Sequence changes in a minibinder modelled against chorismate mutase

The target was chorismate mutase from Chloroflexota, possibly one domain of a longer protein. Enzymes of this family convert chorismate to prephenate on the route to phenylalanine and tyrosine. The target sequence was: MSNTPTNYILGIRGATTATENTSAAILDATEELLKSIVDANEINLNEIAAVFLTATTDLNAAFPATAARVRLSWENIALMDGPHMDVPGSQPRCIRALILVNSSKNSTNVENIYLHEAKNLKTQAEDITDKT

The binder was a 93-residue helical minibinder, and the starting sequence was: GLNLFLFLAGLGDKEEAKEVYERIVRLLERDMDDHETRFDVVFIFVERLAKNLGLSDEEADEIHQELLERVADAKSPEEIIEILAEFGEDFLR

Predicted structure:
């Protein structure tokens, strides 16, 4: 039992923005983000242990998890969504994902996915460390 | 029931209408009392309506919110299905 072959639980992150606060825009953005994470990391759905989704409070027209259930048909995957903390100056209209996967691969091969205006959030964080 | 399927088929592609109808029935049979399941069911119906009638996202969201209110007190999958069918038929009049 203690010498089970290496199976990792990997956390794969992503973020994106919706164009506006409508059900269609929220679900389009979430679907795109989840597909991008799955494709980039070559995830088999049966390897997913759980998915956590957040949306900033300016996005309240839909549950992001509806995209996983309805658009992607992730019917047997544990999904949880909730509001993101409302810290002033944070990226508006932002949807974030954390996907936990069972893997034989180590975390150095994980591809975190940042789309649309969430690319700017990652770029801004990197630029802070580069500014002189 | 059958009235919702016939409404959906009247909007357009009969094969797509069958898929939409069957998806709604499956979701309601699994957990019609779950608030997120009701949201998903109404969303599927409204997305189909909006696609076939060229509704804006804002119009679709208004309809979605109205339908969520109409189904709030439903006690069975059949009641929700009947509400959707009646709404669709009334909407086109």
């Amino acid at each position: 039992m203690s010498n089970t072959p290496t199976n990792y639980i990997l956390g794969i992150r992503g973020a994106t923005t919706a164009t506006e606060n409508t059900s269609a825009a929220i679900l389009d953005a979430t679907e795109e983000l989840l597909k991008s994470i799955v494709d980039a990391n070559e995830i088999n759905l049966n390897e997913i242990a759980a998915v956590f989704l957040t949306a900033t409070t300016d996005l309240n027209a839909a549950f992001p998890a509806t995209a996983a259930r309805v658009r992607l048909s992730w019917e047997n995957i544990a999904l949880m969504d909730g509001p993101h903390m409302d810290v002033p100056g944070s990226q508006p209209r932002c949807i974030r994902a954390l996907i936990l996967v069972n893997s034989s691969k180590n975390s150095t091969n994980v591809e975190n996915i940042y789309l649309h205006e969430a690319k700017n959030l990652k770029t801004q964080a990197e630029d802070i460390t580069d500014k002189t | 029931g059958l009235n919702l399927f016939l409404f959906l088929a009247g909007l357009g592609d009969k094969e797509e209408a069958k898929e939409v109808y069957e998806r709604i029935v499956r979701l309601l049979e699994r957990d019609m009392d779950d608030h997120e399941t009701r949201f998903d069911v109404v969303f599927i119906f409204v997305e189909r309506l909006a696609k076939n009638l060229g509704l804006s996202d804002e119009e679709a969201d208004e309809i979605h919110q109205e339908l969520l209110e109409r189904v709030a007190d439903a006690k069975s999958p059949e009641e929700i299905i009947e509400i959707l069918a009646e709404f669709g038929e009334d909407f086109l009049r």

All structures and effects described here were computed from models of the interface; none was measured by experiment.

The site on the target combined greasy and charged surface. Target residues S23, A24, A25 and L27 lay on one helical stretch, and T66, R69, V70 and R71 on another. Loops contributed E20, N21, T22, A61, A62, F63 and E75, and a strand contributed D81. In the starting model, binder helix 3 ran along the middle of this site. Its H35, E36 and F39 packed against target F63, D40 bonded with target T66 and R69, F43 packed on target S23 and L27, I44 packed on target V70, and E47 paired with target R71. On helix 2, binder R23 reached target E75 and the backbone of target R69. On helix 4, binder D57, E58 and D61 lay near target E20, T22 and S23.

The first variant carried R30S, D40R and D57E. It was a far poorer predicted binder, and the starting design remained the incumbent. D40 had hydrogen-bonded to target T66, packed on T66 and V70, and formed a salt bridge with target R69. The variant gave no reliable docked model, so its new contacts could not be read. Placing a positive arginine where an acid had faced target R69 probably contributed, but the three changes were not separated.

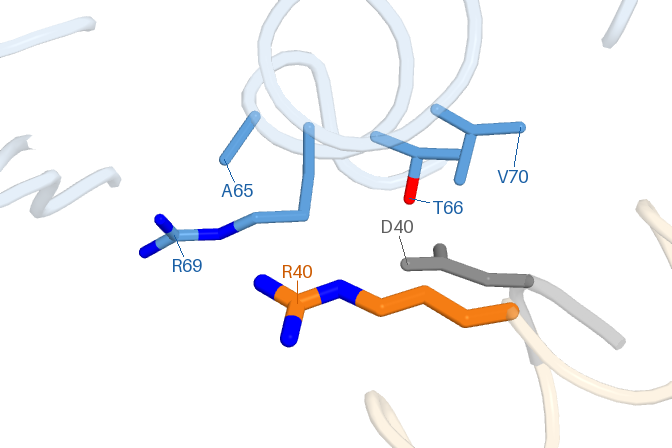
Close-up of D40R, with the old side chain in gray, the new one in orange and target residues A65, T66, R69 and V70 in blue. Here and below, any dashes link polar atoms that lie close in one sampled model; a bond that most other predictions lack is treated as absent in the text.

The second variant combined E16K, R23L and L53Q. Predicted binding was improved, and all three changes were carried forward. R23 had formed a hydrogen bond to the backbone of target R69 and a salt bridge with target E75, whereas L23 made only marginal contact with E75. Positions 16 and 53 had no steady target contact before or after. The lost contacts at position 23 therefore do not explain the gain, which belongs to the set as a whole. In the new incumbent, binder R26 and R30 both formed salt bridges with target E75.

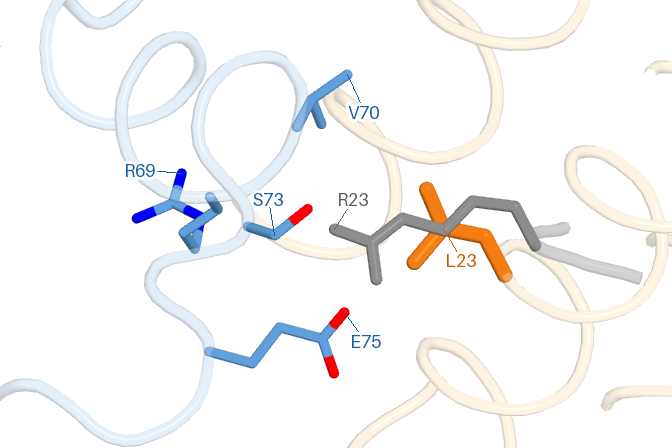
Close-up of R23L, with target residues R69, V70, S73 and E75.

Next came R30S with E36A. The modelled interaction became much weaker, and the incumbent was kept. R30 had paired with target E75 and hydrogen-bonded to its backbone; S30 had no steady contact. A36 still packed on target F63 but could not keep the salt bridge that E36 had made with target R69. The loss of two charged pairings is a likely reason, though the share of each change is unknown.

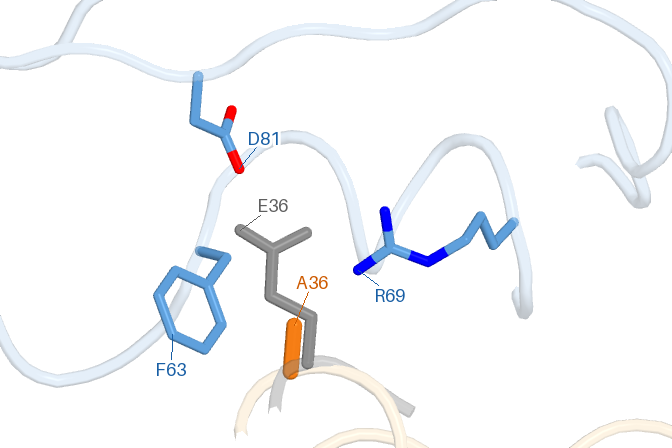
Close-up of E36A, with target residues F63, R69 and D81.

The fourth variant carried L23F, D57E and H64R. It was a poorer predicted binder and was not adopted. F23 gained packing on target R69, V70 and E75, while E57 exchanged its contact with target T22 for one with A24. R64, like H64, only grazed target S23. Elsewhere, binder D61 lost its packing on T22 and its hydrogen bonds to S23. That loss on helix 4 may have outweighed the new aromatic contact, but the changes were not tested singly.

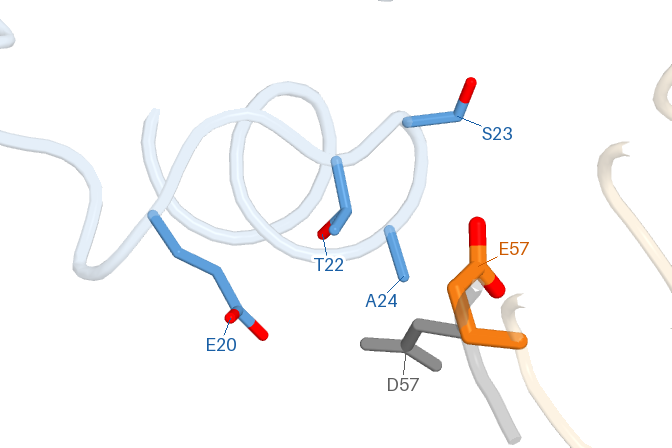
Close-up of D57E, with target residues E20, T22, S23 and A24.

E36Q, F43Y and E58Q were then introduced together. Predicted binding was reduced, and the incumbent stood. Q36 kept the packing on target F63 but lost the salt bridge with R69, as expected for a neutral side chain. Y43 retained the contacts of F43 with target S23, L27 and V70 and added a hydrogen bond to R71. Q58 removed a negative charge near target E20 and touched T22 only lightly. The result cannot be assigned to any one of the three.

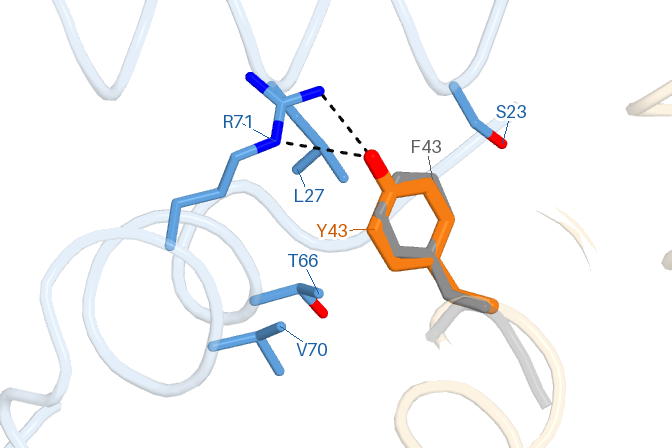
Close-up of F43Y, with target residues S23, L27, T66, V70 and R71.

A variant with R26K and E47Y followed. It was a far poorer predicted binder, so neither change was retained. R26 had formed a salt bridge with target E75, and E47 one with target R71. No trustworthy pose was obtained for the variant. Lysine preserves the positive charge at position 26, whereas tyrosine removes the negative charge at 47, which may have mattered more; the pair was not split to check.

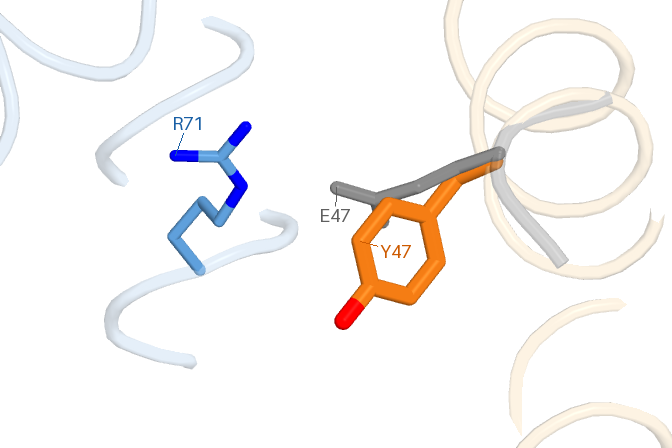
Close-up of E47Y, with the variant laid onto the earlier design's pose and target residue R71.

R30A was tested alone. Predicted binding was reduced, and R30 stayed. The arginine had held target E75 through a salt bridge and a hydrogen bond to its backbone, while the short, uncharged alanine made no steady contact. Losing the charge opposite an acidic residue is the simplest explanation.

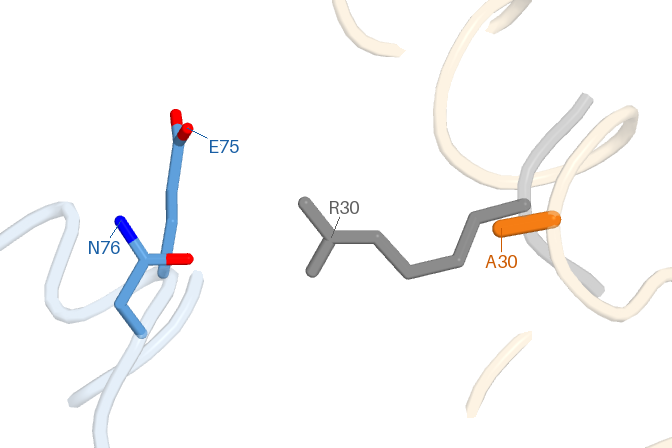
Close-up of R30A, with target residues E75 and N76.

The next single change was D40E. The modelled interaction became much weaker, and D40 was kept. E40 preserved the hydrogen bond to target T66, the salt bridge with R69 and the packing on T66 and V70, and even added packing on R69. The one listed loss was the contact of binder F39 with target T66. The contacts do not account for so large an effect; the extra length of glutamate may have fitted poorly.

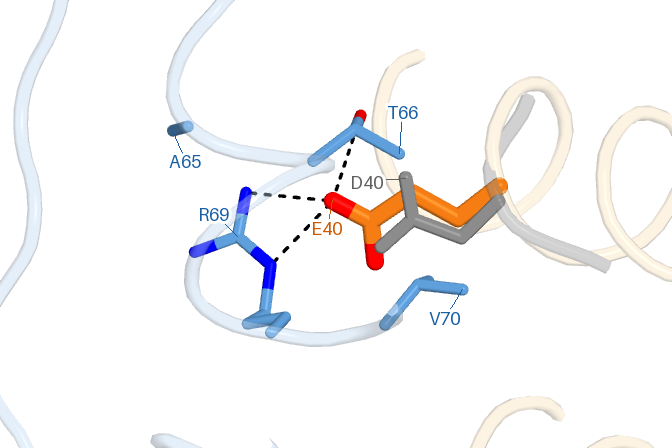
Close-up of D40E, with target residues A65, T66, R69 and V70.

R30N, F39Y and E47D were combined in the ninth variant. It was a much poorer predicted binder, and the incumbent was unchanged. F39 had packed on target A62, F63 and T66, R30 had paired with E75, and E47 had paired with R71. The model of the variant was too uncertain to show what replaced these contacts. A polar hydroxyl on residue 39, within a largely greasy patch, is one possible cause among three changes.

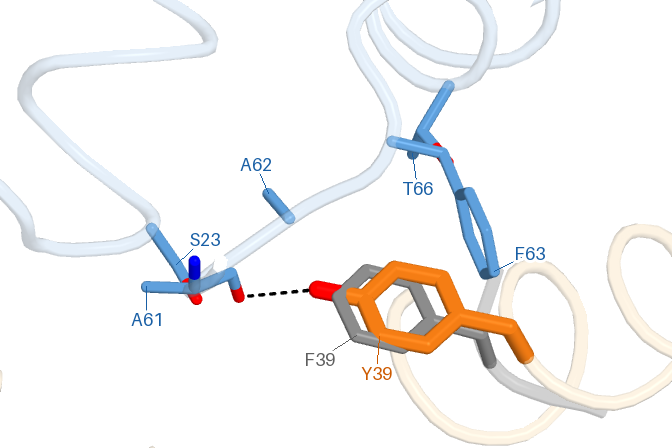
Close-up of F39Y, with target residues S23, A61, A62, F63 and T66.

R30H, D40N and E58R came next. Predicted binding was greatly reduced, and none of the three was carried forward. N40 kept the hydrogen bond to target T66 and the packing on T66 and V70, but lost the salt bridge with R69. H30 made no steady contact with target E75. R58 packed on target T22, and binder D57 gained packing on A24, while F39 lost its contact with T66. The missing charge at position 40 probably contributed, though it was not isolated.

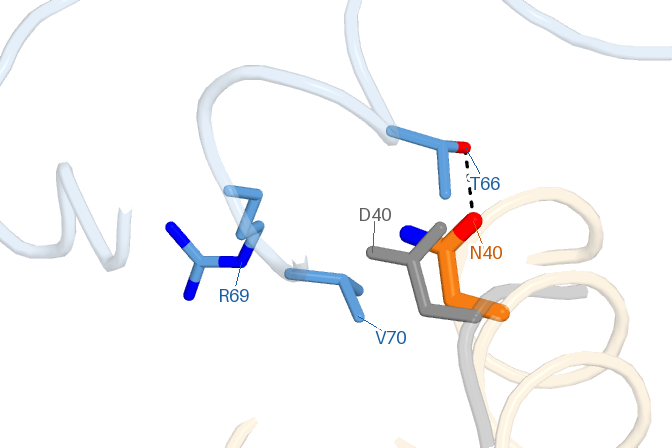
Close-up of D40N, with target residues T66, R69 and V70.

R30K was examined alone. Predicted binding was essentially unchanged, and the incumbent kept its arginine. K30 only brushed target E75, without the salt bridge or backbone hydrogen bond seen for R30. Its retained positive charge near an acidic residue may explain why so little was lost.

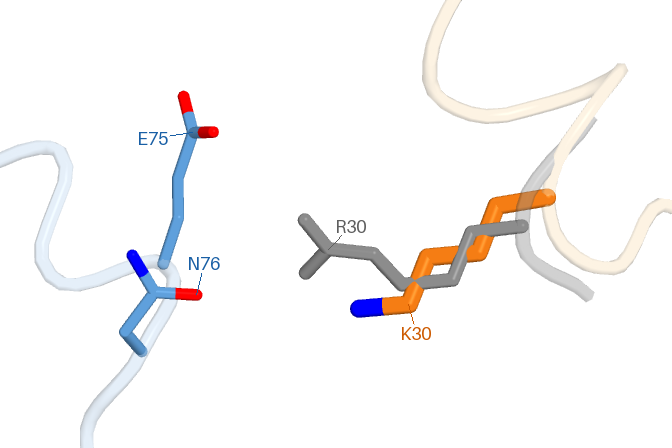
Close-up of R30K, with target residues E75 and N76.

R30Q, also a single change, was a poorer predicted binder and was set aside. Q30, like K30, made only slight contact with target E75. Glutamine is polar but neutral, so the difference from lysine points towards charge rather than contact as the likely factor.

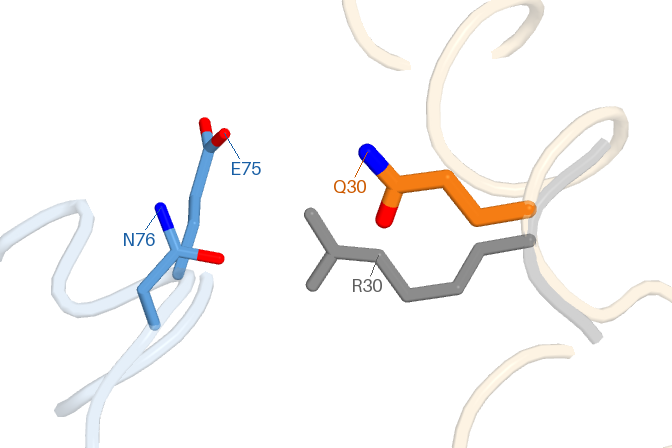
Close-up of R30Q, with target residues E75 and N76.

The thirteenth variant carried R30T, D40I and F43V. The modelled interaction was far weaker, and the incumbent stood. D40 had bonded with target T66 and R69, and F43 had packed on S23, L27 and V70. The variant's placement was not dependable enough to list new contacts. Isoleucine can neither hydrogen-bond through its side chain nor pair with R69, a probable part of the loss.

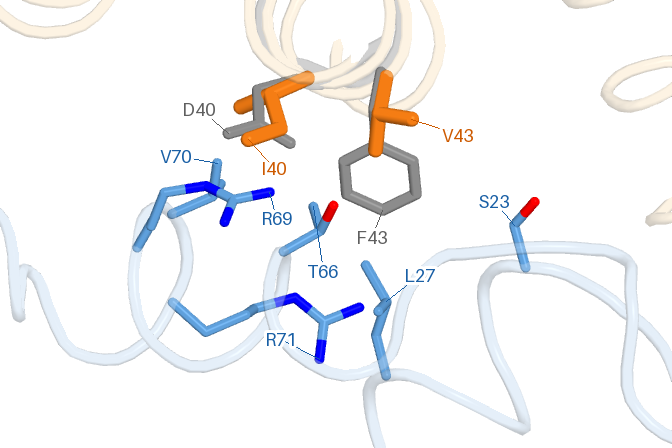
Close-up of F43V and D40I, with the variant laid onto the earlier design's pose and target residues S23, L27, T66, R69, V70 and R71.

E36I was then tried by itself. It was a poorer predicted binder, and E36 remained. I36 still packed on target F63 and no longer placed a negative charge near target D81, but it gave up the salt bridge with R69. Binder H35 also lost its packing on F63, while D57 gained a hydrogen bond to T22. Loss of the charge pairing with R69 is the likeliest reason.

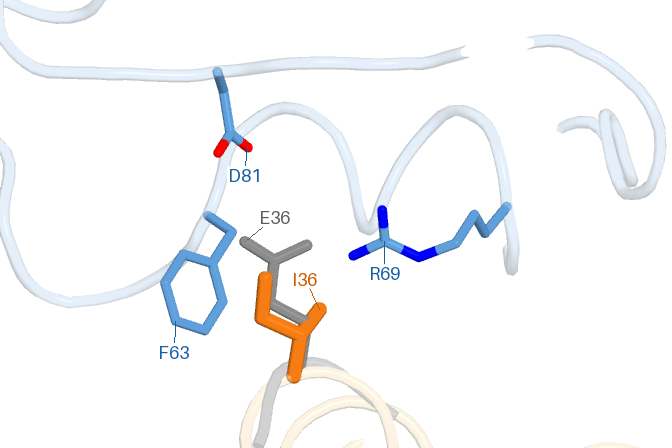
Close-up of E36I, with target residues F63, R69 and D81.

Two neighbouring changes on helix 4, D57N and E58Q, were made together. The variant was a better predicted binder, and both entered the incumbent. D57 and E58 had each placed a negative charge close to target E20. N57 hydrogen-bonded to E20 and still packed on T22, while Q58 touched T22 only lightly. Relief of charge repulsion probably helped, although the two changes were not separated.

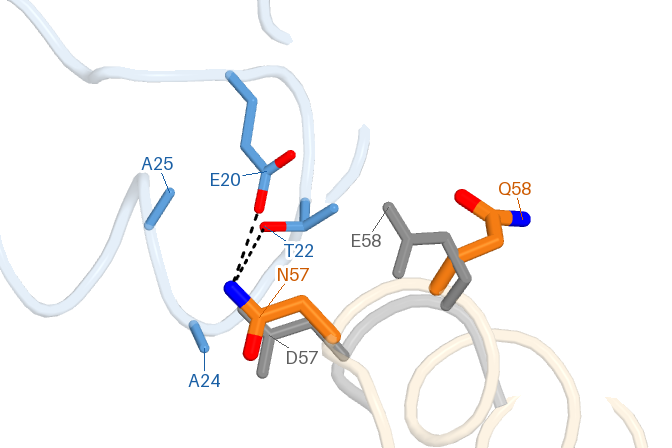
Close-up of D57N and E58Q, with target residues E20, T22, A24 and A25.

I44V was tested alone against this new incumbent. Predicted binding was improved, and V44 was carried forward. Both side chains packed on target V70, and binder F43 gained a contact with the same residue. The smaller valine may have let the neighbouring phenylalanine share this greasy spot.

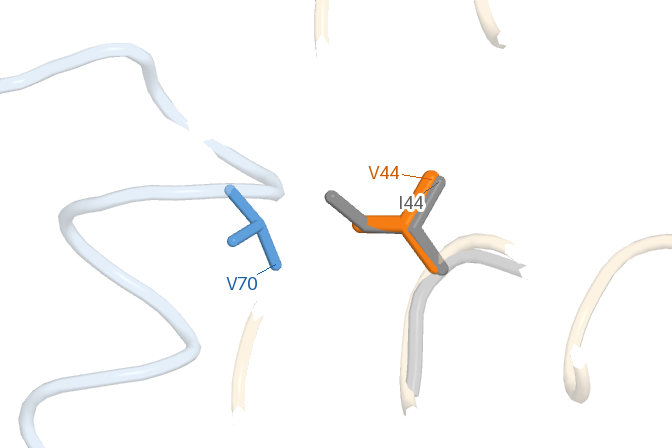
Close-up of I44V, with target residue V70.

D40K was the next single change. It was a far poorer predicted binder, and D40 was retained. K40 packed on target T66, R69 and V70 but lost the hydrogen bond to T66 and the salt bridge with R69. Binder E36 lost its own salt bridge with R69, and binder R26 came close to that arginine. Repulsion between positive charges is the probable cause.

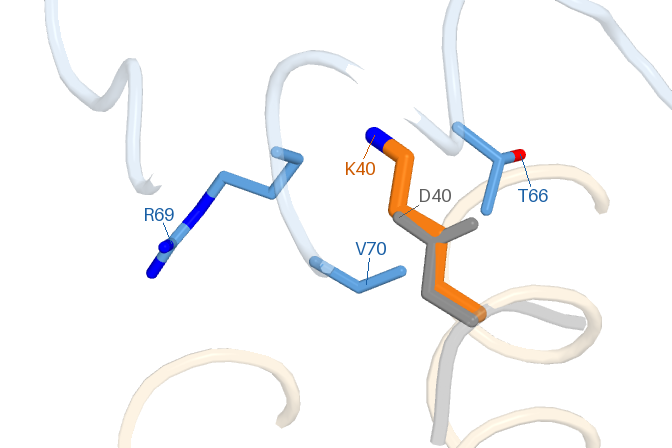
Close-up of D40K, with target residues T66, R69 and V70.

E36P, F39L and D40K were then combined. Predicted binding was again greatly reduced, and the incumbent was unaffected. No credible pose emerged, so the fate of the contacts with target F63, T66 and R69 is unknown. D40K had already been very unfavourable alone, which may be enough to explain the result; the effects of E36P and F39L remain unresolved.

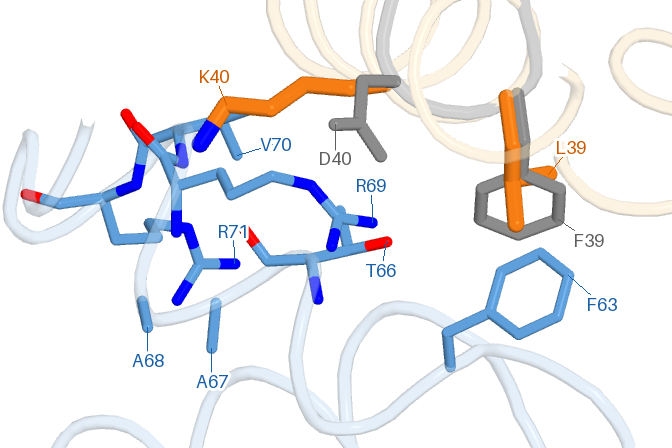
Close-up of F39L and D40K, with the variant laid onto the earlier design's pose and target residues F63, T66, A67, A68, R69, V70 and R71.

The last variant carried V20G, I80V and R93N. Its predicted binding was about equal to the incumbent's, and the changes were not adopted. None of the three positions had a steady target contact before or after, which is consistent with the small effect.

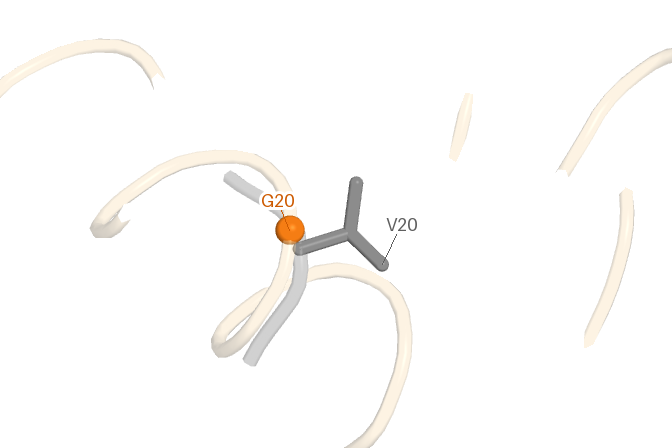
Close-up of V20G, with no target residue close enough to be drawn.

The best design was therefore the incumbent reached with I44V. It differed from the start by E16K, R23L, I44V, L53Q, D57N and E58Q, and was a far better predicted binder. Its sequence was: GLNLFLFLAGLGDKEKAKEVYELIVRLLERDMDDHETRFDVVFVFVERLAKNQGLSNQEADEIHQELLERVADAKSPEEIIEILAEFGEDFLR

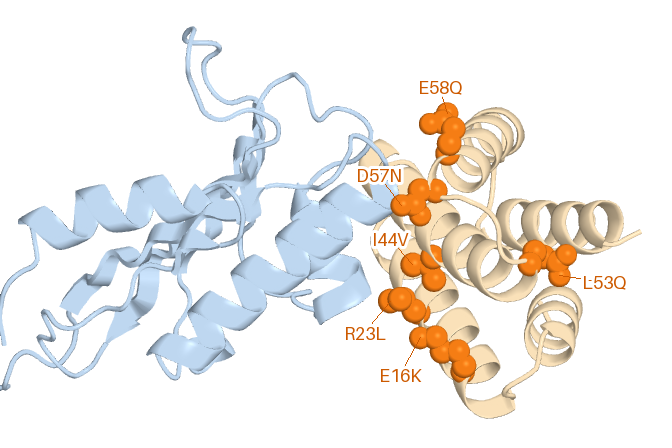
The whole final complex, with the target in pale blue, the binder in pale orange and the side chains that differ from the start as orange spheres.

Taken together, the predictions favored a binder whose helix 3 carries the core of the interface. Position 40 was the most sensitive: aspartate, which bonds with target T66 and R69, was strongly preferred over glutamate and lysine in single changes, and no variant with another residue there did well. Position 36 favored glutamate, which pairs with target R69; isoleucine alone was poorer, and the other replacements fell in mixed variants. Phenylalanine at 39 and 43 filled the greasy patches around target F63 and V70, and glutamate at 47 paired with target R71, but alternatives at these three positions were tested only alongside other changes. At position 44, a small greasy valine was preferred to isoleucine against target V70.

On helix 2, position 30 favored a positive charge: lysine matched arginine, while alanine and glutamine were poorer. The reason is less certain than it first appeared, because in the final model R30 lay near target R69 and R26 held the salt bridge with target E75. On helix 4, neutral amides at 57 and 58 were favored as a pair beside the acidic target E20, with D61 kept for its bonds to target S23. The predictions advise against positive charge facing target R69, against extra negative charge near target E20, and against judging a change by its number of contacts alone, since D40E kept nearly all of its contacts and still fared badly.